# Substitutions in a nanobody against a KaiC-like domain-containing protein

The target was a KaiC-like domain-containing protein from Halorientalis.

Target sequence: MEPELTAQSVQNHPRALVLASTTDVAADDLCVDLLSSDSPDDQHVLSLSYTRRPTQIVDHWQVAHDSLPASMAIVCPEARTDGEPPDGVHTTHVPTSDLTGASIAVSRYLDRWDGDGEPITVCLNSLTELLRDADRDRVFRFLHTITSRCLAVDATVHAHLDPATQDEQTVATVATLFDAVLRREDDTGWTVRT

Starting nanobody, numbered sequentially along the chain: QVQLQESGGGLVQAGGSLRLSCAASGHTSSLLLVGWFRQAPGKEREFVGAIRLKRGRTSYADSVKDRFTISRDNAKNTVYLEMNNLKPEDTAVYYCAATSRRNVRRRLPSNYAYWGQGTQVTVSS

The two are predicted to dock like this:
């Protein structure tokens, strides 16, 4: 299934889990499609990033869209800093170990955007990084907090996980927090479970 | 909890103009998007255009772009569809639809929670 059609298949499911290898370029394309609304120039985008630098996130959006969204927020560790962001892009630095600080930063952006009625889309990239460095129960509580905050403001959220880095019970437990699961099938497509 | 009522339909000659109204009542403060759809006999319901209520941003189907205009009167909780240079192929029942959801595909009827009963527009040649 092509990335655009895959994103359309879960449009009525505000919480999506993306299961793919950390090196899979198709997951990057799906990420942008999941973040894209029908109003990309007017929407708000939040990237909670433990992998990509702010400039990479901005560049990846601009490959797909002629302009930046109305606002873009990037919550990332300070080690990811790579210069001054463009106008309309905001960066908040939170250490990887500080899940409470990340939750607060996300909540502040969502609260700021809630009032104007424009689309809000959220990416968490990735649970792979979080599960490596933090206790599984803390990561599950954090994920539950993030997804619940997104639902409260009618935002969509997707999260990335490399299933090869976790036992199947951990993947299954994580999946319970999502309405849809998109799994990478070799080099040819995606399987969607709702 | 939201009711929509279309009005302003009727018979008009080709090249003419018509203005439809979509009046909203009930819990209207939560509405974020109003769309216009139309359905000709034997055809599927198709997207005409939409307006995002907070900022007034509009979008249109290619077949009606530059001929149709959507506007809103906030004081009256009413959305208008101004149709100019009408053609026989514009003949259809016109529906307004609304949603309080922010992340929707505005062209898809299934993404709208509230629907009016429809108003007939007939364009004679």
């Amino acid at each position: 299934m092509e990335p655009e059609l895959t994103a359309q298949s879960v449009q009525n499911h505000p919480r999506a889990l993306v299961l793919a290898s950390t090196t899979d370029v198709a997951a990057d394309d799906l990420c942008v499609d999941l973040l894209s609304s029908d109003s990309p120039d007017d929407q708000h985008v939040l990237s909670l990033s433990y992998t990509r630098r702010p400039t990479q996130i901005v560049d990846h959006w601009q490959v797909a869209h002629d302009s930046l969204p109305a606002s873009m927020a990037i919550v990332c560790p300070e080690a990811r800093t790579d210069g001054e962001p463009p106008d309309g892009v905001h960066t908040t630095h939170v250490p990887t170990s500080d899940l409470t600080g990340a939750s607060i930063a996300v909540s502040r952006y969502l609260d700021r955007w809630d009032g104007d009625g424009e689309p809000i889309t959220v990416c968490l990239n990735s649970l792979t990084e979080l599960l490596r460095d933090a206790d599984r129960d803390r990561v599950f509580r954090f994920l539950h907090t993030i997804t619940s905050r997104c639902l409260a403001v009618d935002a969509t959220v997707h999260a990335h996980l490399d299933p090869a880095t976790q036992d199947e019970q951990t993947v299954a437990t994580v999946a319970t927090l999502f309405d849809a699961v998109l799994r990478r099938e070799d080099d040819t497509g995606w399987t969607v479970r709702t | 909890q939201v009711q929509l009522q279309e009005s302003g339909g009727g018979l008009v000659q080709a090249g003419g103009s018509l203005r439809l109204s979509c009046a909203a009542s009930g819990h209207t403060s939560s509405l974020l998007l109003v769309g216009w759809f139309r359905q000709a006999p034997g055809k599927e319901r198709e997207f005409v255009g939409a307006i995002r209520l907070k900022r007034g941003r509009t979008s249109y189907a290619d077949s009606v772009k530059d001929r149709f205009t959507i506007s809103r009167d906030n004081a009256k909780n009413t959305v208008y569809l101004e149709m100019n240079n009408l053609k026989p192929e514009d003949t259809a029942v016109y529906y307004c639809a609304a949603t309080s959801r922010r992340n929707v595909r505005r062209r898809l009827p299934s993404n709208y929670a509230y629907w009016g009963q429809g108003t007939q527009v007939t364009v004679s040649s």

All structures and outcomes described here were computed from models of the binding interface, and none was measured.

## 1. S100T/V104R

The CDR3 substitutions S100T/V104R were predicted to weaken binding relative to the starting nanobody, which served as the first template. Ser100 had made only marginal contact with target Asp154, and Val104 with target Asp38. An arginine near an aspartate might seem favorable, but the variant could not be placed reliably on the target, so no new contacts could be assigned. The added bulk may have disturbed the loop, although neither substitution was tested alone. The template was retained.

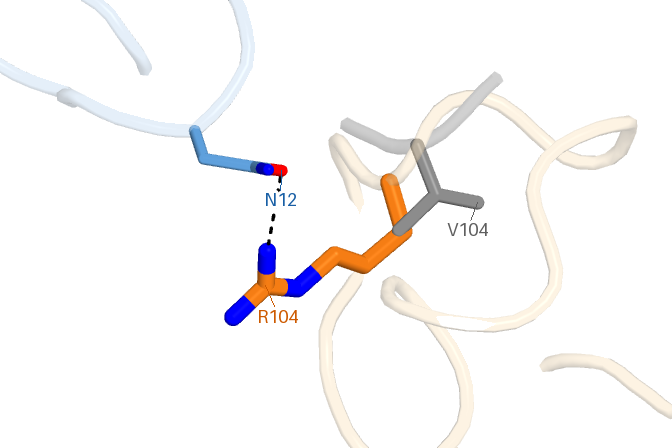
Close-up of V104R with target Asn12, showing the old side chain in gray, the new one in orange and the target in blue. Here and below, any dashes link polar atoms that lie close in one sampled model; the text counts only contacts that most of the models share.

## 2. K54S

K54S, in CDR2, produced a large predicted gain. Lys54 had rested against target Asp116 without forming a salt bridge, whereas Ser54 formed a hydrogen bond with Glu118 in the same acidic target loop. In this background, a short hydroxyl side chain making a defined bond probably suited the loop better than a flexible lysine whose charge was unpaired. The variant became the template.

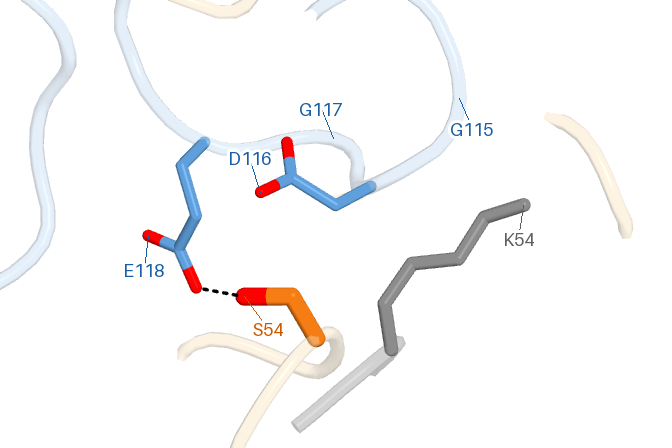
The K54S site with target Gly115, Asp116, Gly117 and Glu118.

## 3. R55K/N111S

With R55K/N111S, the modelled interface improved. In CDR2, Arg55 had formed salt bridges with target Asp42 and Glu118, while Lys55 lay against Asp42 and kept only that pairing. In CDR3, Asn111 had merely grazed target Gln11 and Asn12, whereas Ser111 hydrogen-bonded to Gln11. The backbone of binder Arg105 also gained a hydrogen bond to Gln11.

Better polar contact around target Gln11 may have outweighed the lost salt bridge, but the contributions of the two substitutions could not be separated. Both were carried forward.

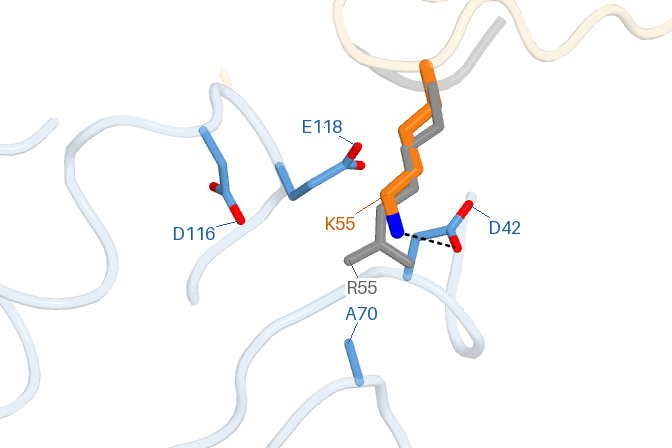
R55K shown with target Asp42, Ala70, Asp116 and Glu118.

## 4. L32I/R107S/S110E

Predicted binding was essentially unchanged by L32I/R107S/S110E. In CDR1, Ile32 made looser contact with target Gly117 than Leu32 had. In CDR3, Arg107 had lacked a stable partner, and Ser107 only brushed target Asp38. Glu110 gave up the hydrogen bond from Ser110 to target Gln11, keeping faint contact with Gln11 and Asn12.

Elsewhere, binder Arg52 gained a hydrogen bond to the backbone of target Gly117, and binder Leu108 settled against target Gln8. These gains and losses appeared to cancel, and the substitutions were not adopted.

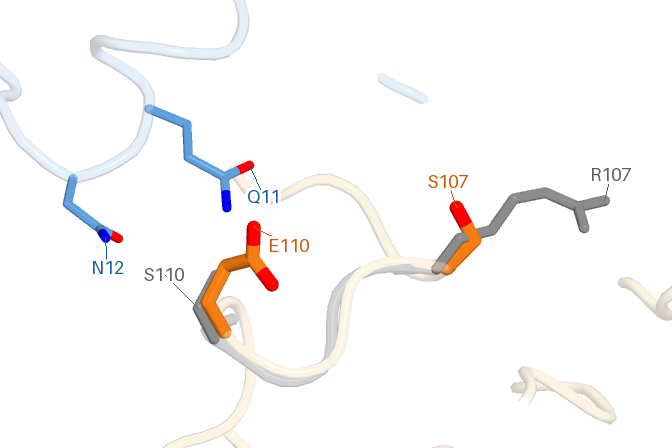
S110E and R107S with target Gln11 and Asn12.

## 5. L32Q/R101L/R106N

L32Q/R101L/R106N caused a large predicted loss. In the template, Leu32 lay against target Gly117, and CDR3 Arg101 hydrogen-bonded to target Asn12 and the backbone of Gln11. Arg106, also in CDR3, held target Asp38 through a salt bridge, close packing and backbone hydrogen bonds, and bonded to Ser39 as well.

The variant had no dependable binding geometry. A short, neutral asparagine could not reproduce the charge pairing with Asp38, which made R106N a plausible cause, but the other substitutions also replaced contacting residues. All three were discarded.

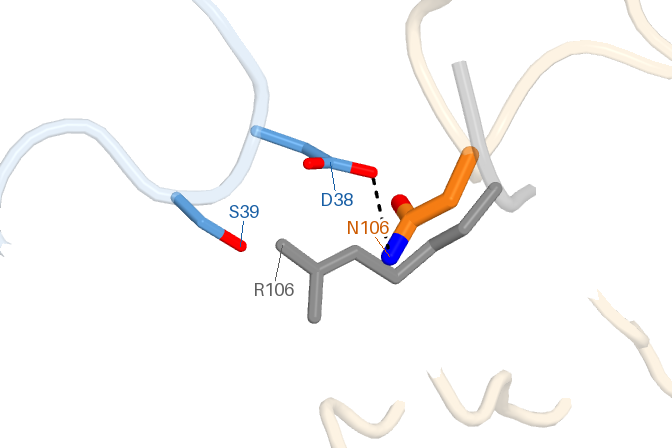
The R106N site with target Asp38 and Ser39.

## 6. R52E/R101G/V104T

The modelled interface deteriorated sharply with R52E/R101G/V104T. Arg52 in CDR2 had hydrogen-bonded to target Ser39 and rested on Pro119. Binder Arg101 had bonded to target Gln11 and Asn12, while Val104 only skirted Gln11 and Asp38.

The position of the variant on the target was uncertain. Reversing the charge at position 52 may have introduced repulsion from this acidic surface, and glycine at 101 may have made CDR3 more flexible, but neither effect was isolated. Variant 3 remained the template.

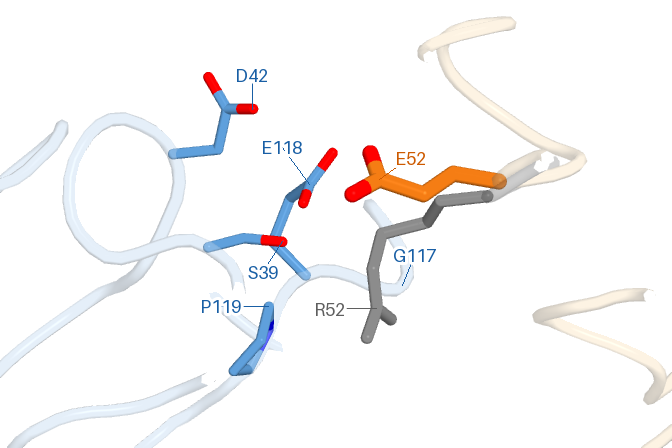
R52E, with the variant laid onto the template's pose, beside target Ser39, Asp42, Gly117, Glu118 and Pro119.

## 7. S54K/R107S/S110E

S54K/R107S/S110E was predicted to strengthen binding. The restored Lys54 leaned on target Asp116, replacing the serine's hydrogen bond to Glu118. Position 107 still had no persistent partner, and Glu110 lost the bond that Ser110 had made to target Gln11.

Other CDR2 contacts also shifted. Binder Arg52 exchanged its hydrogen bond to target Ser39 for a salt bridge with Asp38 and a hydrogen bond to the Gly117 backbone. Binder Lys55 lost its salt bridge with target Asp42 and came against Asp116, while binder Arg102 in CDR3 lost a salt bridge with Asp116.

These mixed changes did not clearly explain the gain. Because serine had been strongly favored at position 54 in variant 2, the preference there may have depended on the surrounding sequence. All three substitutions entered the template.

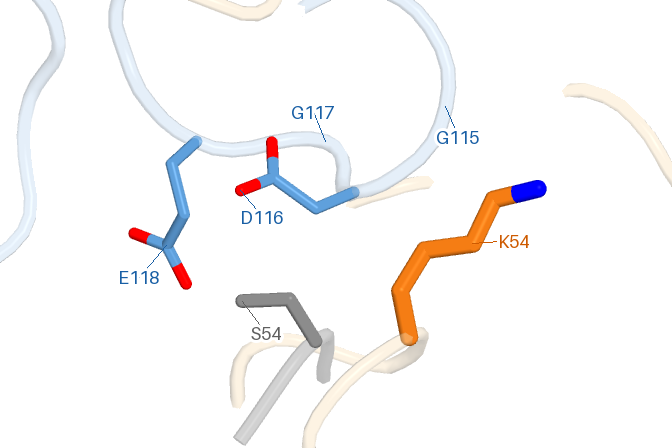
S54K shown with target Gly115, Asp116, Gly117 and Glu118.

## 8. R101H/R102V

The CDR3 pair R101H/R102V was predicted to weaken binding greatly. In the new template, Arg101 formed a salt bridge with target Asp154. Arg102 was extensively engaged: it formed a salt bridge with target Asp114, hydrogen-bonded to the backbones of Asp114, Glu118 and Val153, and lay along Gly117 to Ile120. Its own backbone bonded to Asp154.

No reliable complex was obtained for the variant. Valine lacks the reach and side-chain donors of arginine, and histidine is mostly uncharged at neutral pH, so the pair probably dismantled this network. Neither was kept.

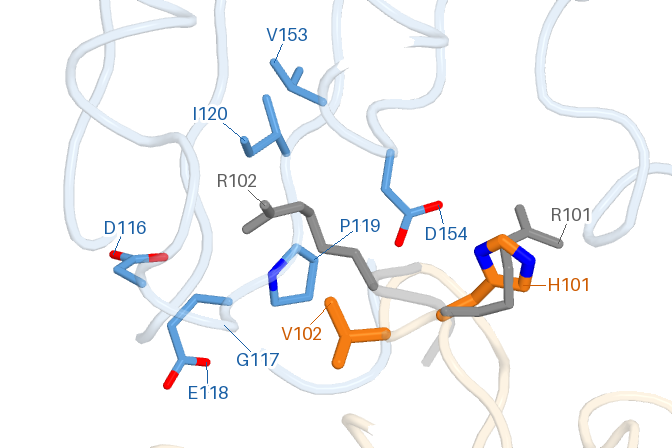
R102V and R101H with target Asp116 to Ile120, Val153 and Asp154.

## 9. L32H/R101H/N103K

For L32H/R101H/N103K, the result was a large predicted loss. Leu32 had contacted target Gly117, and Arg101 had paired with target Asp154. Asn103 in CDR3 had fitted against target Pro119 and Thr156 while hydrogen-bonding to the backbones of Ile120 and Asp154.

The variant adopted no well-defined binding mode. A compact amide can both donate and accept hydrogen bonds, and the longer lysine probably could not take over that role, although the histidines may also have contributed. The template was unchanged.

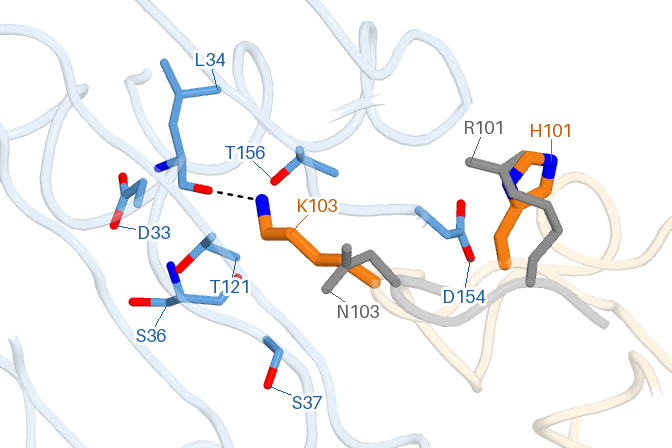
N103K and R101H with target residues including Ser36, Ser37, Thr121, Asp154 and Thr156.

## 10. R102L

R102L alone made the modelled interface deteriorate severely. Leucine offered a hydrophobic side chain but could supply neither the salt bridge to target Asp114 nor the side-chain hydrogen bonds to the target backbone, and the nanobody was no longer placed with any certainty. This substitution isolated the importance of Arg102 and suggested that aliphatic packing could not replace its guanidinium group. Arginine was retained.

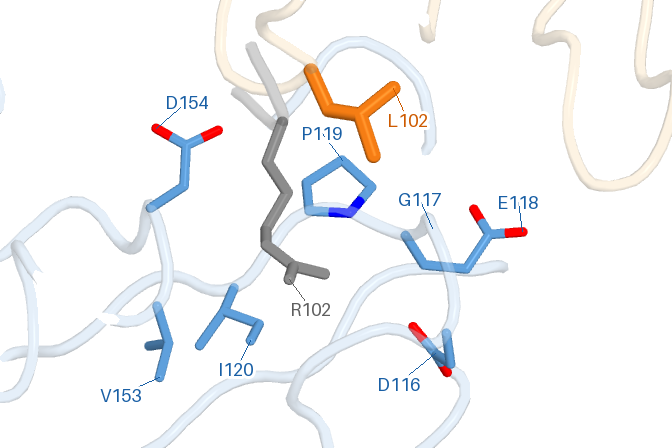
The R102L site with target Asp116 to Ile120, Val153 and Asp154.

## 11. L32I/L108I/S111Q

L32I/L108I/S111Q yielded a predicted gain. Ile32 preserved the CDR1 contact with target Gly117. In CDR3, Leu108 had lightly contacted target Gln8 and Gln11, and Ile108 remained peripheral, near Gln11. Gln111 hydrogen-bonded to target Asn12, whereas Ser111 had bonded to Gln11. Binder Arg52 lost its salt bridge with target Asp38.

The longer amide at 111 may have reached a better-placed partner, but the contacts gave no clear account of the improvement or of which substitution produced it. The variant became the template.

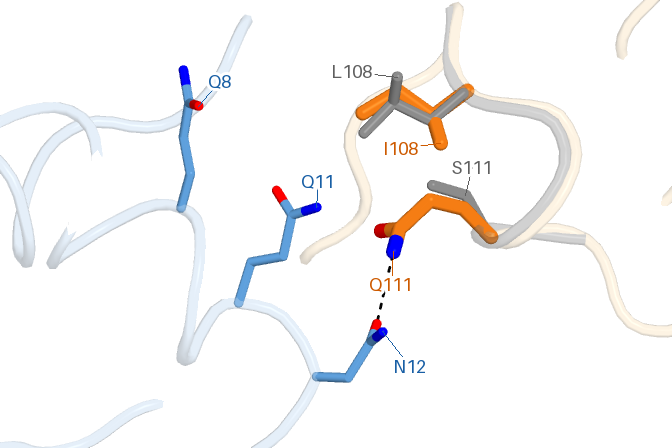
S111Q and L108I with target Gln8, Gln11 and Asn12.

## 12. R102F

With R102F, binding was predicted to weaken markedly. Arg102 had maintained its network with target Asp114, Gly117 to Ile120, Val153 and Asp154, whereas the phenylalanine variant gave no trustworthy arrangement. A large, flat ring thus fared poorly, as leucine had, supporting the inference that the site required positive charge and hydrogen-bond donors as well as bulk. The substitution was rejected.

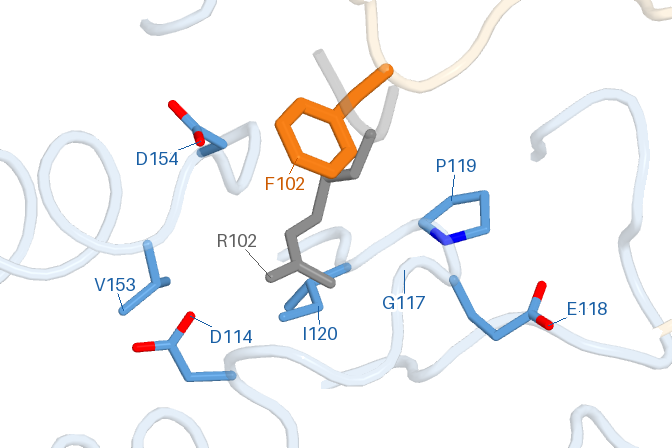
R102F shown with target Asp114, Gly117 to Ile120, Val153 and Asp154.

## 13. K54R

K54R left the modelled interface about as favorable as before. Lys54 had lain against target Asp116 and Gly117. Arg54 kept the Asp116 contact and hydrogen-bonded to the Gly115 backbone, while binder Lys55 gained contact with target Glu118. The additional bond brought no evident benefit, suggesting that either long, basic side chain served similarly here. The template kept Lys54.

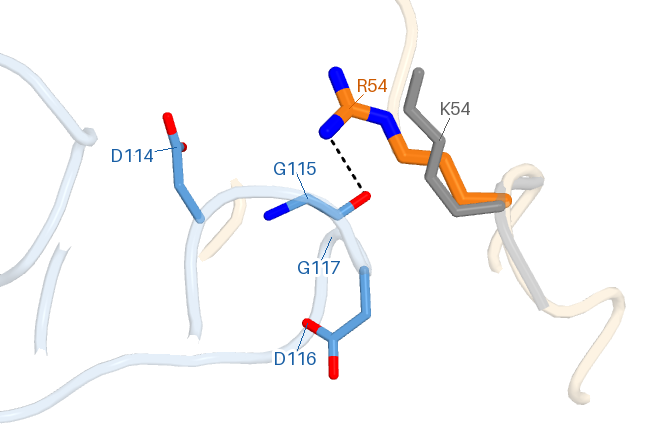
The K54R site with target Asp114, Gly115, Asp116 and Gly117.

## 14. R57N/N103M/R105H

R57N/N103M/R105H led to a large predicted loss. Arg57 in CDR2 had formed salt bridges with target Asp42 and Glu118 and a hydrogen bond with Ser39. In CDR3, Asn103 had bonded to the backbone of target Ile120, and Arg105 had bonded to the backbone of target Ser36 while resting against Ser37.

The variant's contacts could not be established with confidence. Removing two positive charges and the amide at 103 probably weakened several attachment points together, with no single substitution identifiable as the cause. None was carried forward.

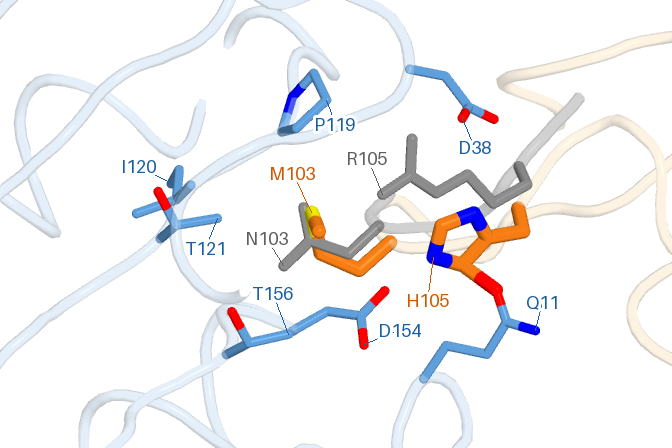
N103M and R105H with target residues including Gln11, Asp38, Pro119, Ile120 and Thr156.

## 15. N103F

N103F was predicted to weaken binding substantially. Asn103 had sat against target Pro119 and Thr156 and bonded to the Ile120 backbone, but with phenylalanine the model settled on no reliable complex. The ring could not form that hydrogen bond and may have been too large for the space. This reading also fitted the losses with lysine and methionine, although only this variant tested the position alone. Asn103 was retained.

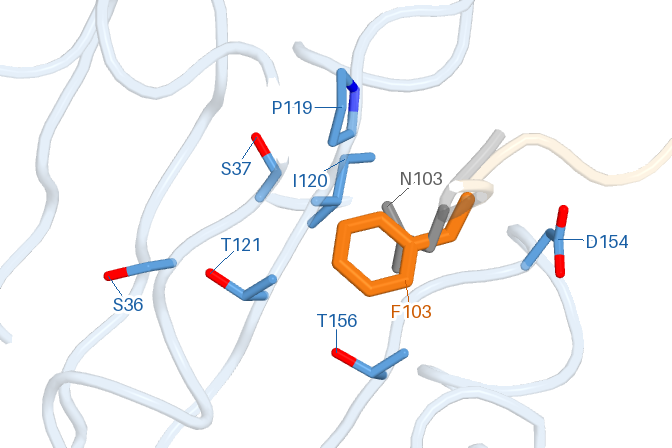
N103F, with the variant laid onto the template's pose, among target residues including Pro119, Ile120, Thr121, Asp154 and Thr156.

## Final design and predicted preferences

Variant 11 was the best design overall, with a confidently modelled interface and a large predicted gain over the starting nanobody. Its net substitutions were L32I/R55K/R107S/L108I/S110E/N111Q, position 54 having returned to lysine.

Final sequence: QVQLQESGGGLVQAGGSLRLSCAASGHTSSLILVGWFRQAPGKEREFVGAIRLKKGRTSYADSVKDRFTISRDNAKNTVYLEMNNLKPEDTAVYYCAATSRRNVRRSIPEQYAYWGQGTQVTVSS

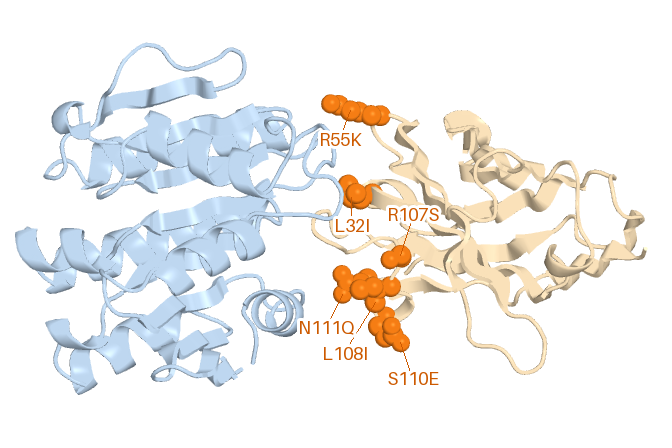
The final complex, with the target in pale blue, the binder in pale orange and side chains differing from the start as orange spheres.

The predictions favored a binder that presented basic side chains and hydrogen-bond donors to the target's acidic loops and their backbone. The clearest requirements, each supported by single substitutions, lay in CDR3: arginine at 102 for target Asp114 and the surrounding backbone, and a compact asparagine at 103 for the backbone of target Ile120. Binder Arg106 against target Asp38, Arg57 against Asp42 and Glu118, Arg52 against Gly117 and Pro119, and Arg105 against Ser36 and Ser37 also carried the interface, although they were replaced only in combinations.

Other positions allowed more variation. Favored designs had leucine or isoleucine at 32, lysine at 55, and a neutral polar residue at 111 able to bond to target Gln11 or Asn12. Position 54 accommodated serine, lysine or arginine depending on the background, and positions 107, 108 and 110 tolerated change, including glutamate at 110. The predictions argued against hydrophobic replacements at 102, bulky residues at 103, and combinations that neutralized or reversed the charge of arginines contacting the target, including Arg101.